# Minibinder mutants against V-type proton ATPase subunit E

The target was V-type proton ATPase subunit E from Clostridium.

Target sequence: MSNIDNLTSRIVKDAEDKKRIILSEAEEKKSKIIAKKQEKAASEEKIIIEKAETEAVAREERIISSAELQARNEKLKSKQTVISKVFETTIEELCNASSDDFKGFVKTVILNSALAGDENLILNEQGKKMIDSDFVAELNREIGSKGNITLSDKTGNFKGGFILEKNGIEINNTFEALVSSLKDEMGLEVARVLFS

Starting binder sequence: MSRLEFRVNDYVLVVEPFEDEEGKRKLKVTLYNLEGDSEEVVAVYDIPDPFYAAIKELVFRIAFELLEELEERERRRRR

Here is the predicted structure of the unmutated complex.
């Protein structure tokens, strides 16, 4: 009885000690695995946050740069509007010229032009009120022997000036065309006066 | 054709005919800065025709009148 009881008691104790060691090692492995996964998660979190901060700075820079470009473009458009206003106002002033000034313009342009001399003079409604047969007769006299300009029955659709027509070919002496040419020639100098 | 002169603040715009060294008629546009005592020739154009020269003068007159109007609006905003 006593030798068997002592052997049985040692077998049970050895089994309990092995159980305690196995459970202690398993708990230690569990804790190490959790700690390692927590470190990896913290490292990955840091990388994600740093990347997001870098991307936020880059996005902010792009937004600011785009806004600065748009502001510059709006300022440029405003300057171009002011320049165009100068030339639009020039057309209006030419259209409000006196009858004598308009007659002087028509005569000067025609006499300084290389013309056949028998062109058809096309006017708008306002021009027809200023230019009569007596003026055209005087103009033809000043042109000389080839002078045979005739008033057209057509009414031109333009703000001011005149058109010369022969055989379906039109020479555009409208104030719109004149001022458009002047804007191309003088635009930079006008801008220097306005914005220097 | 005669000399035209406009003033806005410390600037004077002068538009005047002249002859170059070869005797060719030209239109000169000069901007003077009275505060800095300086001048700048903004443009020189040929004058083959007095009417086209007068229209070019009109363009600069209108430009300077518009500049004066814009400067006046700016002064009112600052008050």
């Amino acid at each position: 009885m006593s030798n068997i009881d002592n052997l049985t008691s040692r077998i049970v104790k050895d089994a309990e000690d092995k159980k305690r060691i196995i459970l202690s090692e398993a708990e230690e492995k569990k804790s190490k695995i959790i700690a390692k996964k927590q470190e990896k998660a913290a490292s990955e979190e840091k990388i994600i946050i740093e990347k997001a901060e870098t991307e936020a700075v880059a996005r902010e820079e792009r937004i600011i740069s785009s806004a600065e470009l748009q502001a510059r473009n709006e300022k440029l458009k405003s300057k171009q509007t002011v320049i165009s206003k100068v030339f639009e106002t020039t057309i209006e002033e030419l259209c409000n010229a006196s009858s004598d000034d308009f007659k002087g313009f028509v005569k000067t342009v025609i006499l300084n032009s290389a013309l056949a001399g028998d062109e058809n003079l096309i006017l708008n409604e306002q021009g027809k009120k200023m230019i009569d047969s007596d003026f055209v007769a005087e103009l033809n006299r000043e042109i000389g022997s080839k002078g045979n300009i005739t008033l057209s029955d057509k009414t031109g659709n333009f703000k001011g000036g005149f058109i010369l027509e022969k055989n379906g070919i039109e020479i555009n002496n409208t104030f719109e065309a004149l001022v458009s040419s002047l804007k191309d020639e003088m635009g930079l100098e006008v801008a220097r006066v306005l914005f220097s | 054709m005669s000399r035209l002169e406009f003033r806005v603040n410390d600037y004077v715009l002068v538009v005047e005919p002249f002859e170059d060294e070869e005797g060719k008629r030209k239109l000169k546009v000069t901007l003077y800065n009275l505060e800095g005592d300086s001048e700048e020739v903004v443009a020189v154009y040929d004058i083959p025709d007095p009417f086209y020269a007068a229209i070019k003068e009109l363009v600069f007159r209108i430009a300077f009148e518009l500049l004066e109007e814009l400067e006046e609006r700016e002064r009112r905003r600052r008050r």

All structures and binding effects described here were inferred by computation, not observed experimentally.

## The binder helix

Following K56Y and L67F, the binder was predicted to hold the target more tightly than the starting design did. In binder helix 1, K56 had lain against target L182 and M186 and formed a salt bridge with E185. Y56 contacted all three and hydrogen-bonded to E185, plausibly combining a broader nonpolar surface with a polar partner for the carboxylate. F67 kept the leucine's contact with target L194. The mutations' separate contributions were unresolved, and both entered the baseline, the best design so far.

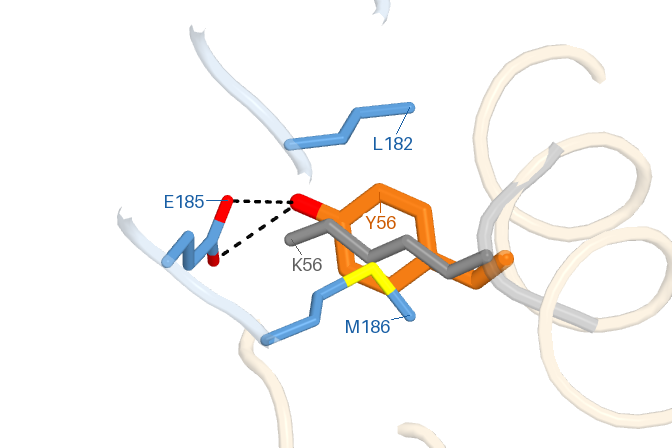
K56Y beside target L182, E185 and M186, with the old side chain gray, the new one orange and target residues blue. Throughout, dashed lines are the polar contacts of just the one model drawn; the discussion ignores those that don't recur across predictions.

L66F was expected to strengthen the complex. The leucine, late in the helix, had touched target V82, K85 and L194. The phenylalanine rested on K85 and V86, and binder L70 gained a contact with target F195. A flat ring may cover the valine and the lysine's aliphatic stem more effectively. F66 was carried forward.

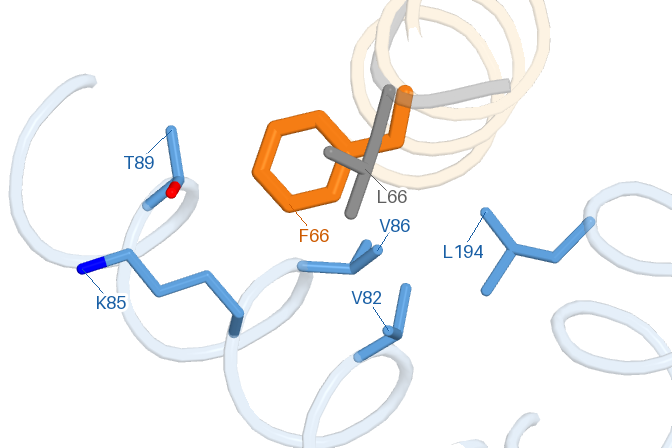
L66F with target V82, K85, V86, T89 and L194.

## Strand 4 and its surroundings

V42I with F67L gave a worse predicted binder. In strand 4, V42 had contacted target E189 and R192 and made a backbone hydrogen bond to R192, whereas I42 kept only the packing against R192. L67 still reached target L194, but binder L70 lost F195. Either site could have been responsible, and the baseline was retained.

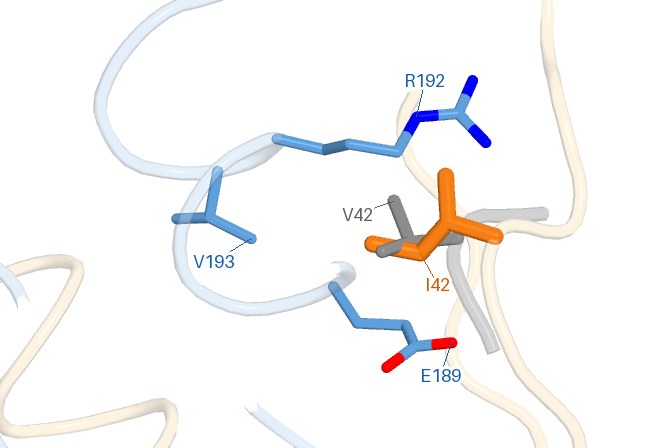
V42I with target E189, R192 and V193.

Following E40K and A43N, modelled binding was weaker. Binder E40 had only grazed target R192, and K40 found no lasting partner. N43 added a hydrogen bond to the alanine's existing contact with target E189, while binder Y45 and Y56 lost packing against E189 and E185, respectively. A positive charge near R192 may have been unfavorable, although neither mutation was isolated. Both were discarded.

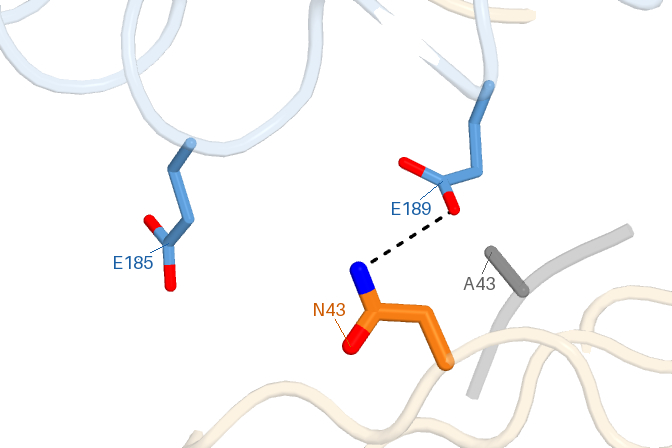
A43N with target E185 and E189.

## The central face of helix 1

F60M was expected to weaken the complex severely, and the mutant could not be placed reliably on the target. Binder F60 had spanned target M186, E189, V190 and V193. Methionine is also hydrophobic, so the result suggested that this patch needs the breadth and rigidity of a ring. F60 was kept.

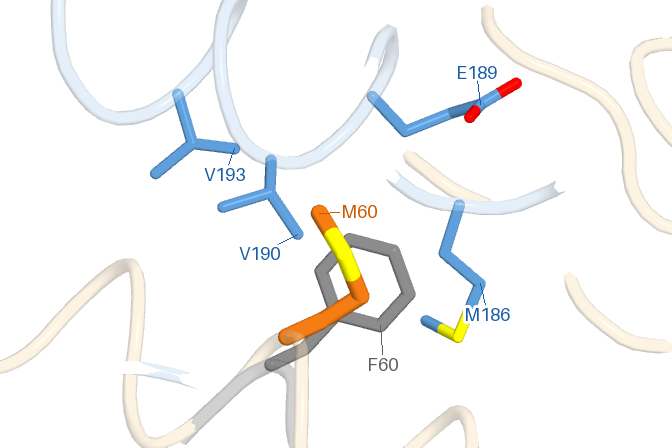
F60M with target M186, E189, V190 and V193.

L58V with V59L produced a far worse predicted binder, with no dependable binding geometry. Binder L58 had lain along target T90, E93 and L94, and V59 against F87, T90 and M186. The exchange preserved composition but shortened one side chain and lengthened its neighbor, which may have spoiled a close fit at either site. It was not adopted.

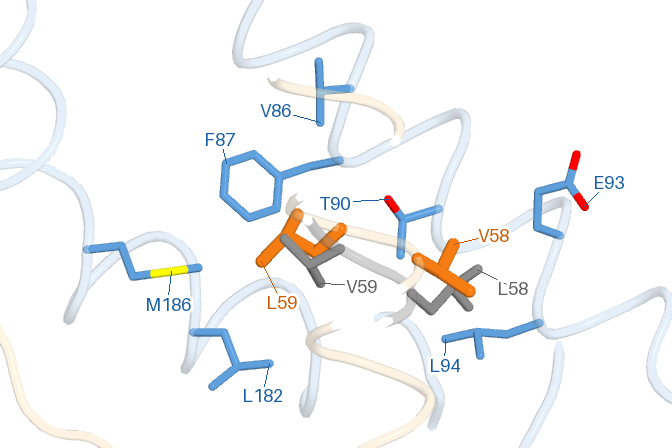
V59L and L58V with target V86, F87, T90, E93, L94, L182 and M186.

After F51L and Y56F, the binder was predicted to bind much less tightly. Binder L51 preserved the phenylalanine's contacts with target F105 and T108. F56 remained against L182 and M186 but, lacking the hydroxyl, lost both the hydrogen bond and the packing with E185. This was the clearest structural difference, though the pair alone could not establish the cause. The baseline stood.

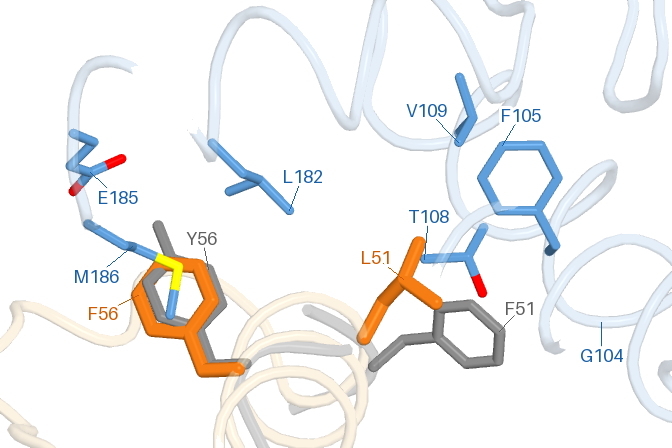
Y56F and F51L with target residues including F105, T108, L182, E185 and M186.

R61P with F67H was expected to weaken the complex greatly, and no trustworthy bound arrangement emerged. Binder R61 had only brushed target E93, but proline in mid-helix removes a backbone hydrogen-bond donor and tends to cause a kink. Histidine replaced the phenylalanine that contacted target L194 with a more polar ring. Either could have done the damage, and both were dropped.

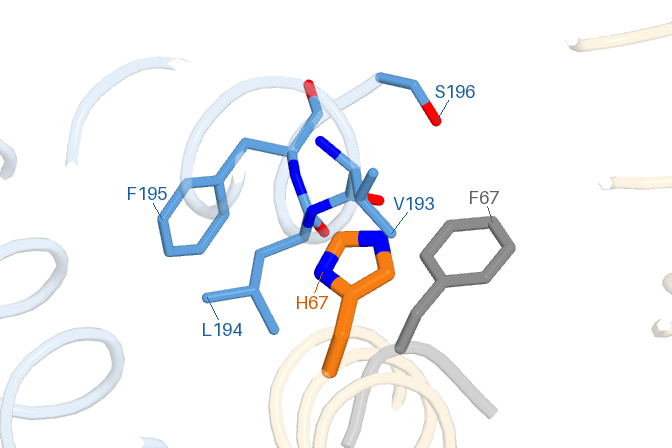
F67H, with the mutant laid onto the earlier design's pose, beside target V193, L194, F195 and S196.

V59I made essentially no difference to predicted binding. Binder I59 kept the valine's contacts with target F87, T90 and M186 and also reached L182. Elsewhere, binder Y45 lost its packing and hydrogen bond with target E189. The site apparently had room for a slightly larger β-branched residue without net benefit, so V59 remained.

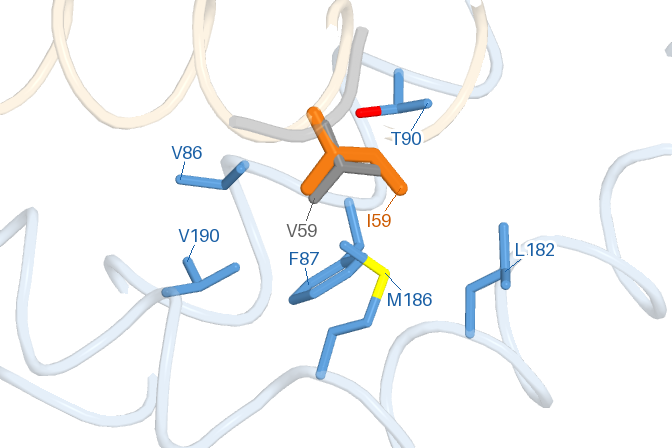
V59I with target V86, F87, T90, L182, M186 and V190.

## The strands and helix around R192 and V193

Following E40W, the binder was predicted to attach less tightly. The glutamate in strand 4 had made marginal contact with target R192, and the tryptophan made no stable target contact. Binder V42 lost its backbone hydrogen bond to R192, L13 lost target V193, and F60 lost V190, although some contacts formed elsewhere. Both this mutation and E40K removed a negative charge near the arginine, suggesting that even a loose attraction there was useful. E40 was retained.

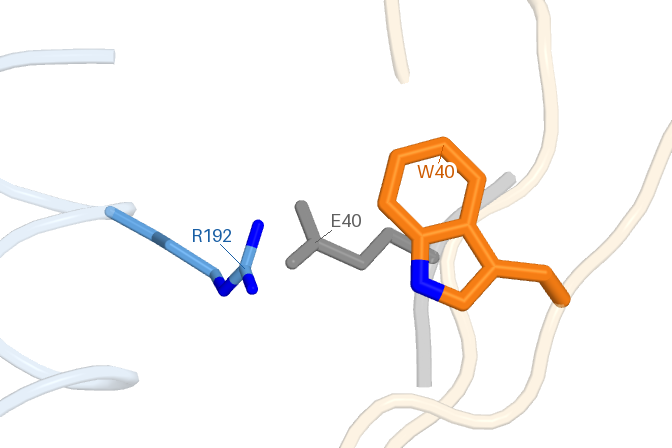
E40W near target R192, with the old binder laid onto the new pose.

V42R with Y56V was expected to weaken the complex. Binder R42 lay against target R192, bringing like charges together, and lacked the valine's backbone hydrogen bond and E189 contact. V56 touched only target M186, giving up L182 and E185. Binder Y52 took up packing with L182 and a hydrogen bond to E185, perhaps explaining why the decline was milder than in the mutant containing Y56F. Neither mutation was kept.

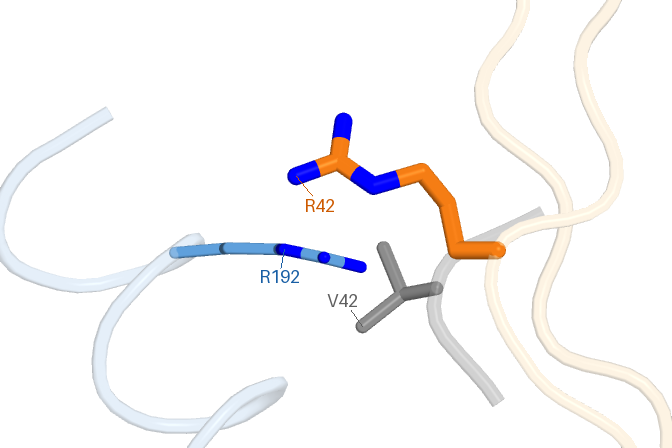
V42R near target R192, with the old binder laid onto the new pose.

L31S with A63V yielded a poorer predicted binder. In strand 3, S31 lost the leucine's faint contact with target S196. In the helix, A63 had touched target V86, and V63 additionally reached V190, V193 and L194. However, binder V42 and Y45 lost their hydrogen bonds to target R192 and E189. The valine may have crowded the interface, or the serine may have loosened the binder's own packing. The baseline was unchanged.

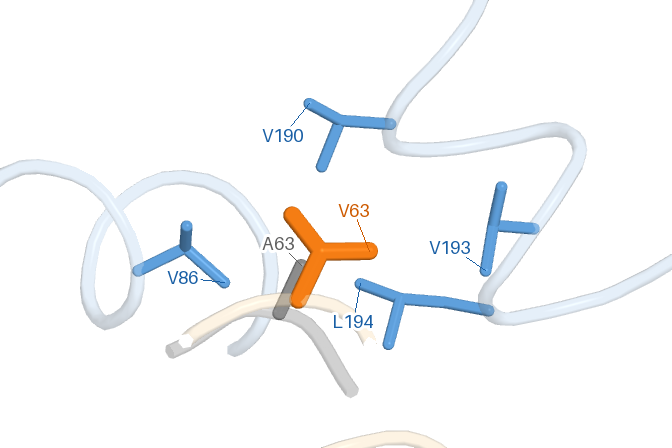
A63V with target V86, V190, V193 and L194.

## Helix 1 opposite target residues 85–94 and 186–193

Following R61K, the binder was predicted to bind about as tightly as the baseline. The arginine had only skimmed target E93, and the lysine had no persistent target contact. This peripheral position apparently tolerated another positive, helix-compatible residue. R61 stayed in place.

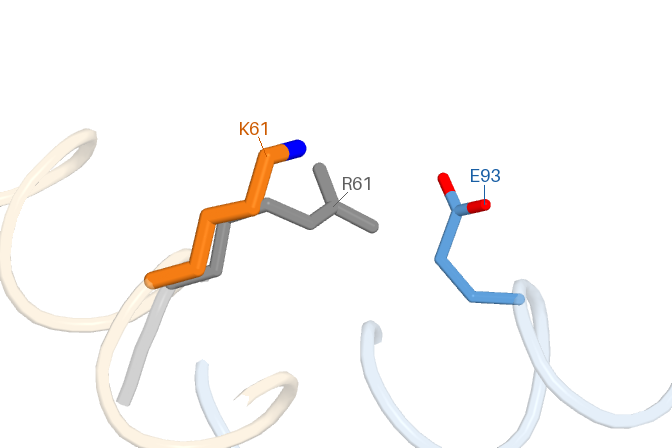
R61K near target E93.

F60E with F66L was expected to weaken the complex sharply, leaving its geometry uncertain. Binder F66 had covered target K85 and V86, and its reversion undid an earlier gain. E60 introduced a carboxylate where the ring had met target M186, V190 and V193, next to the negative E189. This was probably the larger penalty, since designs with L66 had still formed a modelled complex. Both mutations were rejected.

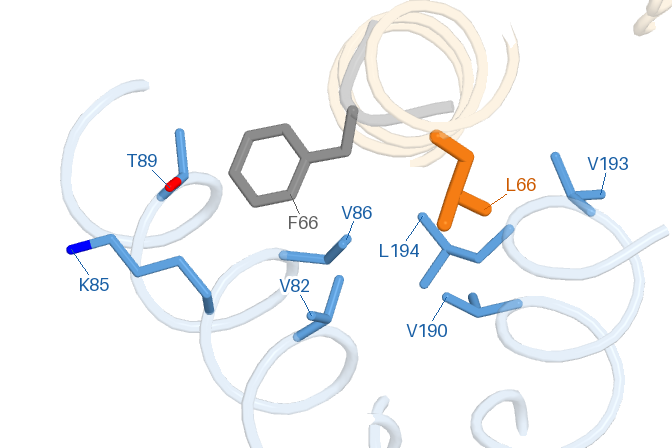
F66L, with the mutant laid onto the earlier design's pose, beside target residues including V82, K85, V86 and L194.

L58K with F60R gave a far worse predicted binder, again without a reliable placement. Binder L58 had adjoined target E93, and F60 had adjoined E189, so each new positive charge had a potential partner. However, the old side chains also covered nonpolar surface, including L94 for the leucine and M186, V190 and V193 for the phenylalanine. Charge pairing apparently could not replace that packing, and the baseline was kept.

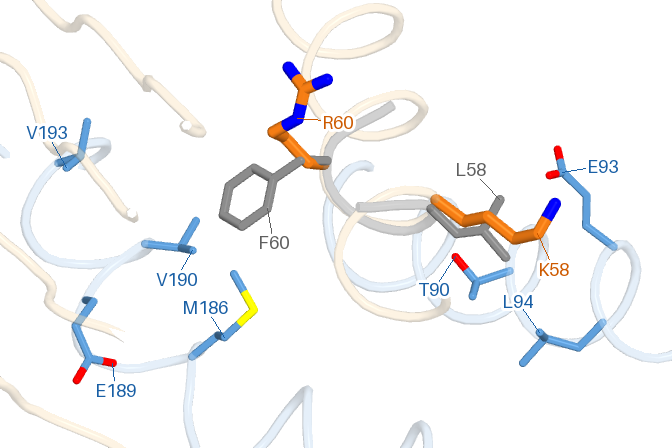
L58K and F60R with target T90, E93, L94, M186, E189, V190 and V193.

## The rim of the interface

After V42I and R79Q, predicted binding stayed about level with the baseline. Binder I42 contacted target E189 and R192, as the valine had, but lacked its backbone hydrogen bond. The binder's terminal residue 79 had no steady partner in either form. This tolerance suggested that F67L had caused the earlier decline when paired with V42I. Neither mutation was carried forward.

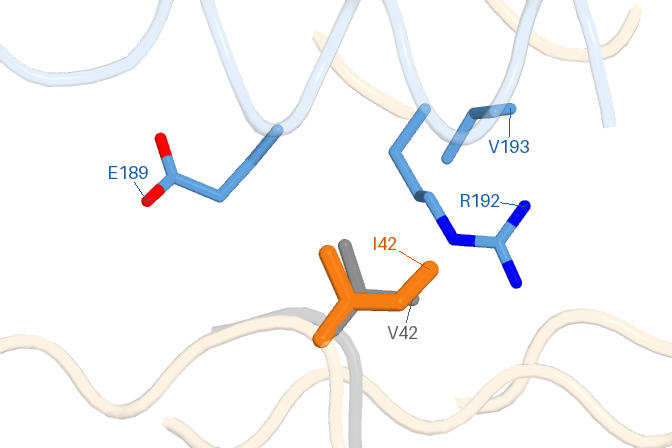
V42I with target E189, R192 and V193.

F51L alone was expected to leave the complex essentially unchanged. Near the start of the binder helix, leucine contacted target F105 and T108 just as phenylalanine had, so an aromatic ring seemed unnecessary. This implicated Y56F in the large decline of the F51L/Y56F mutant, by itself or through the combination, and supported a role for the hydrogen bond to target E185. F51 was retained.

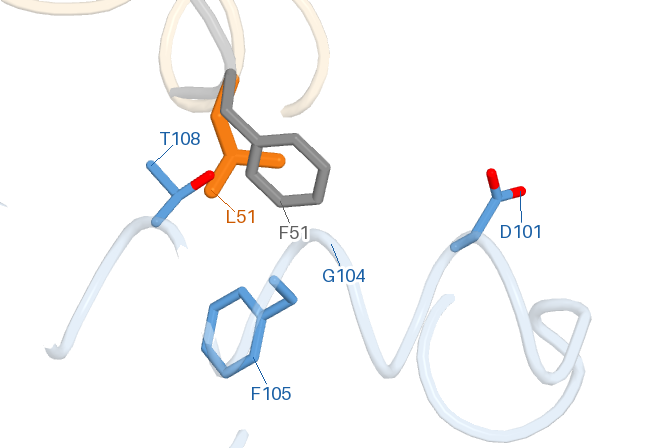
F51L with target D101, G104, F105 and T108.

Y11I with V42I produced a better predicted binder. In strand 2, residue 11 only grazed target S196 before and after. Binder I42 lay against target R192 without the valine's backbone hydrogen bond or E189 contact, and binder L31 gained packing with R192. Because V42I had not helped in other pairings, Y11I or the combination may have adjusted the packing of the strands, but the contacts did not clearly explain the gain. Both mutations entered the baseline.

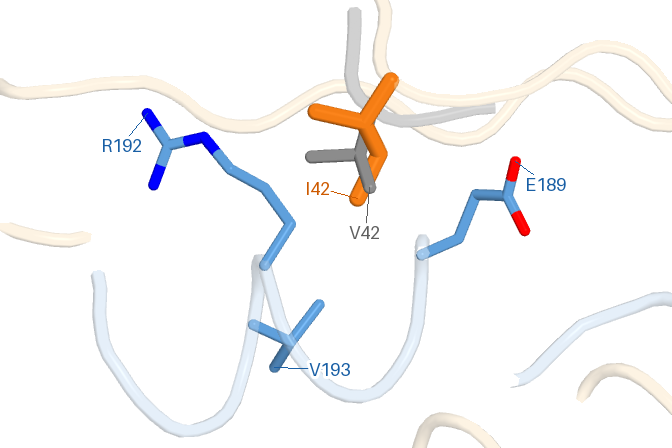
V42I with target E189, R192 and V193.

## The final interface

The best design carried Y11I, V42I, K56Y, L66F and L67F. It was predicted to bind far better than the starting design, with a confidently modelled interface.

Final binder sequence: MSRLEFRVNDIVLVVEPFEDEEGKRKLKVTLYNLEGDSEEVIAVYDIPDPFYAAIYELVFRIAFEFFEELEERERRRRR

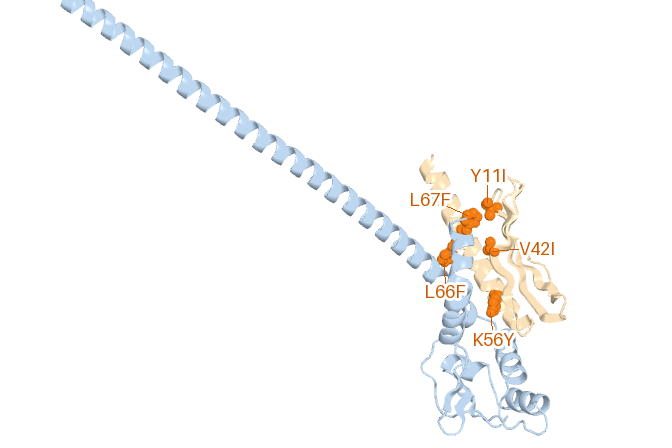
The final complex, with the target pale blue, the binder pale orange and side chains that differ from the start shown as orange spheres.

The predictions favored a binder helix with closely fitted hydrophobic side chains. At its center, F60 covered target M186, V190 and V193, and every mutant replacing it fared far worse, even with methionine. Leucine at binder position 58 suited target T90 and L94, while valine or isoleucine at 59 suited F87 and M186. Tyrosine was favored at 56, where it could both pack against target L182 and M186 and hydrogen-bond to E185. Phenylalanine was preferred at 66, against target K85 and V86, and probably at 67, against L194. Position 51 accepted leucine or phenylalanine against target F105.

On the binder's strands, the predictions favored glutamate at 40, which formed a salt bridge with target R192 in the final model, and valine or isoleucine at 42, whose backbone hydrogen bond appeared dispensable. Isoleucine at 11 was favorable in combination with I42.

Features to avoid, mostly inferred from paired mutations, were charges at binder positions 58 and 60, positive residues near target R192, proline within the helix and loss of the Y56 hydroxyl. Added contacts did not ensure better predicted binding, as the mutants containing N43, I59 and V63 showed.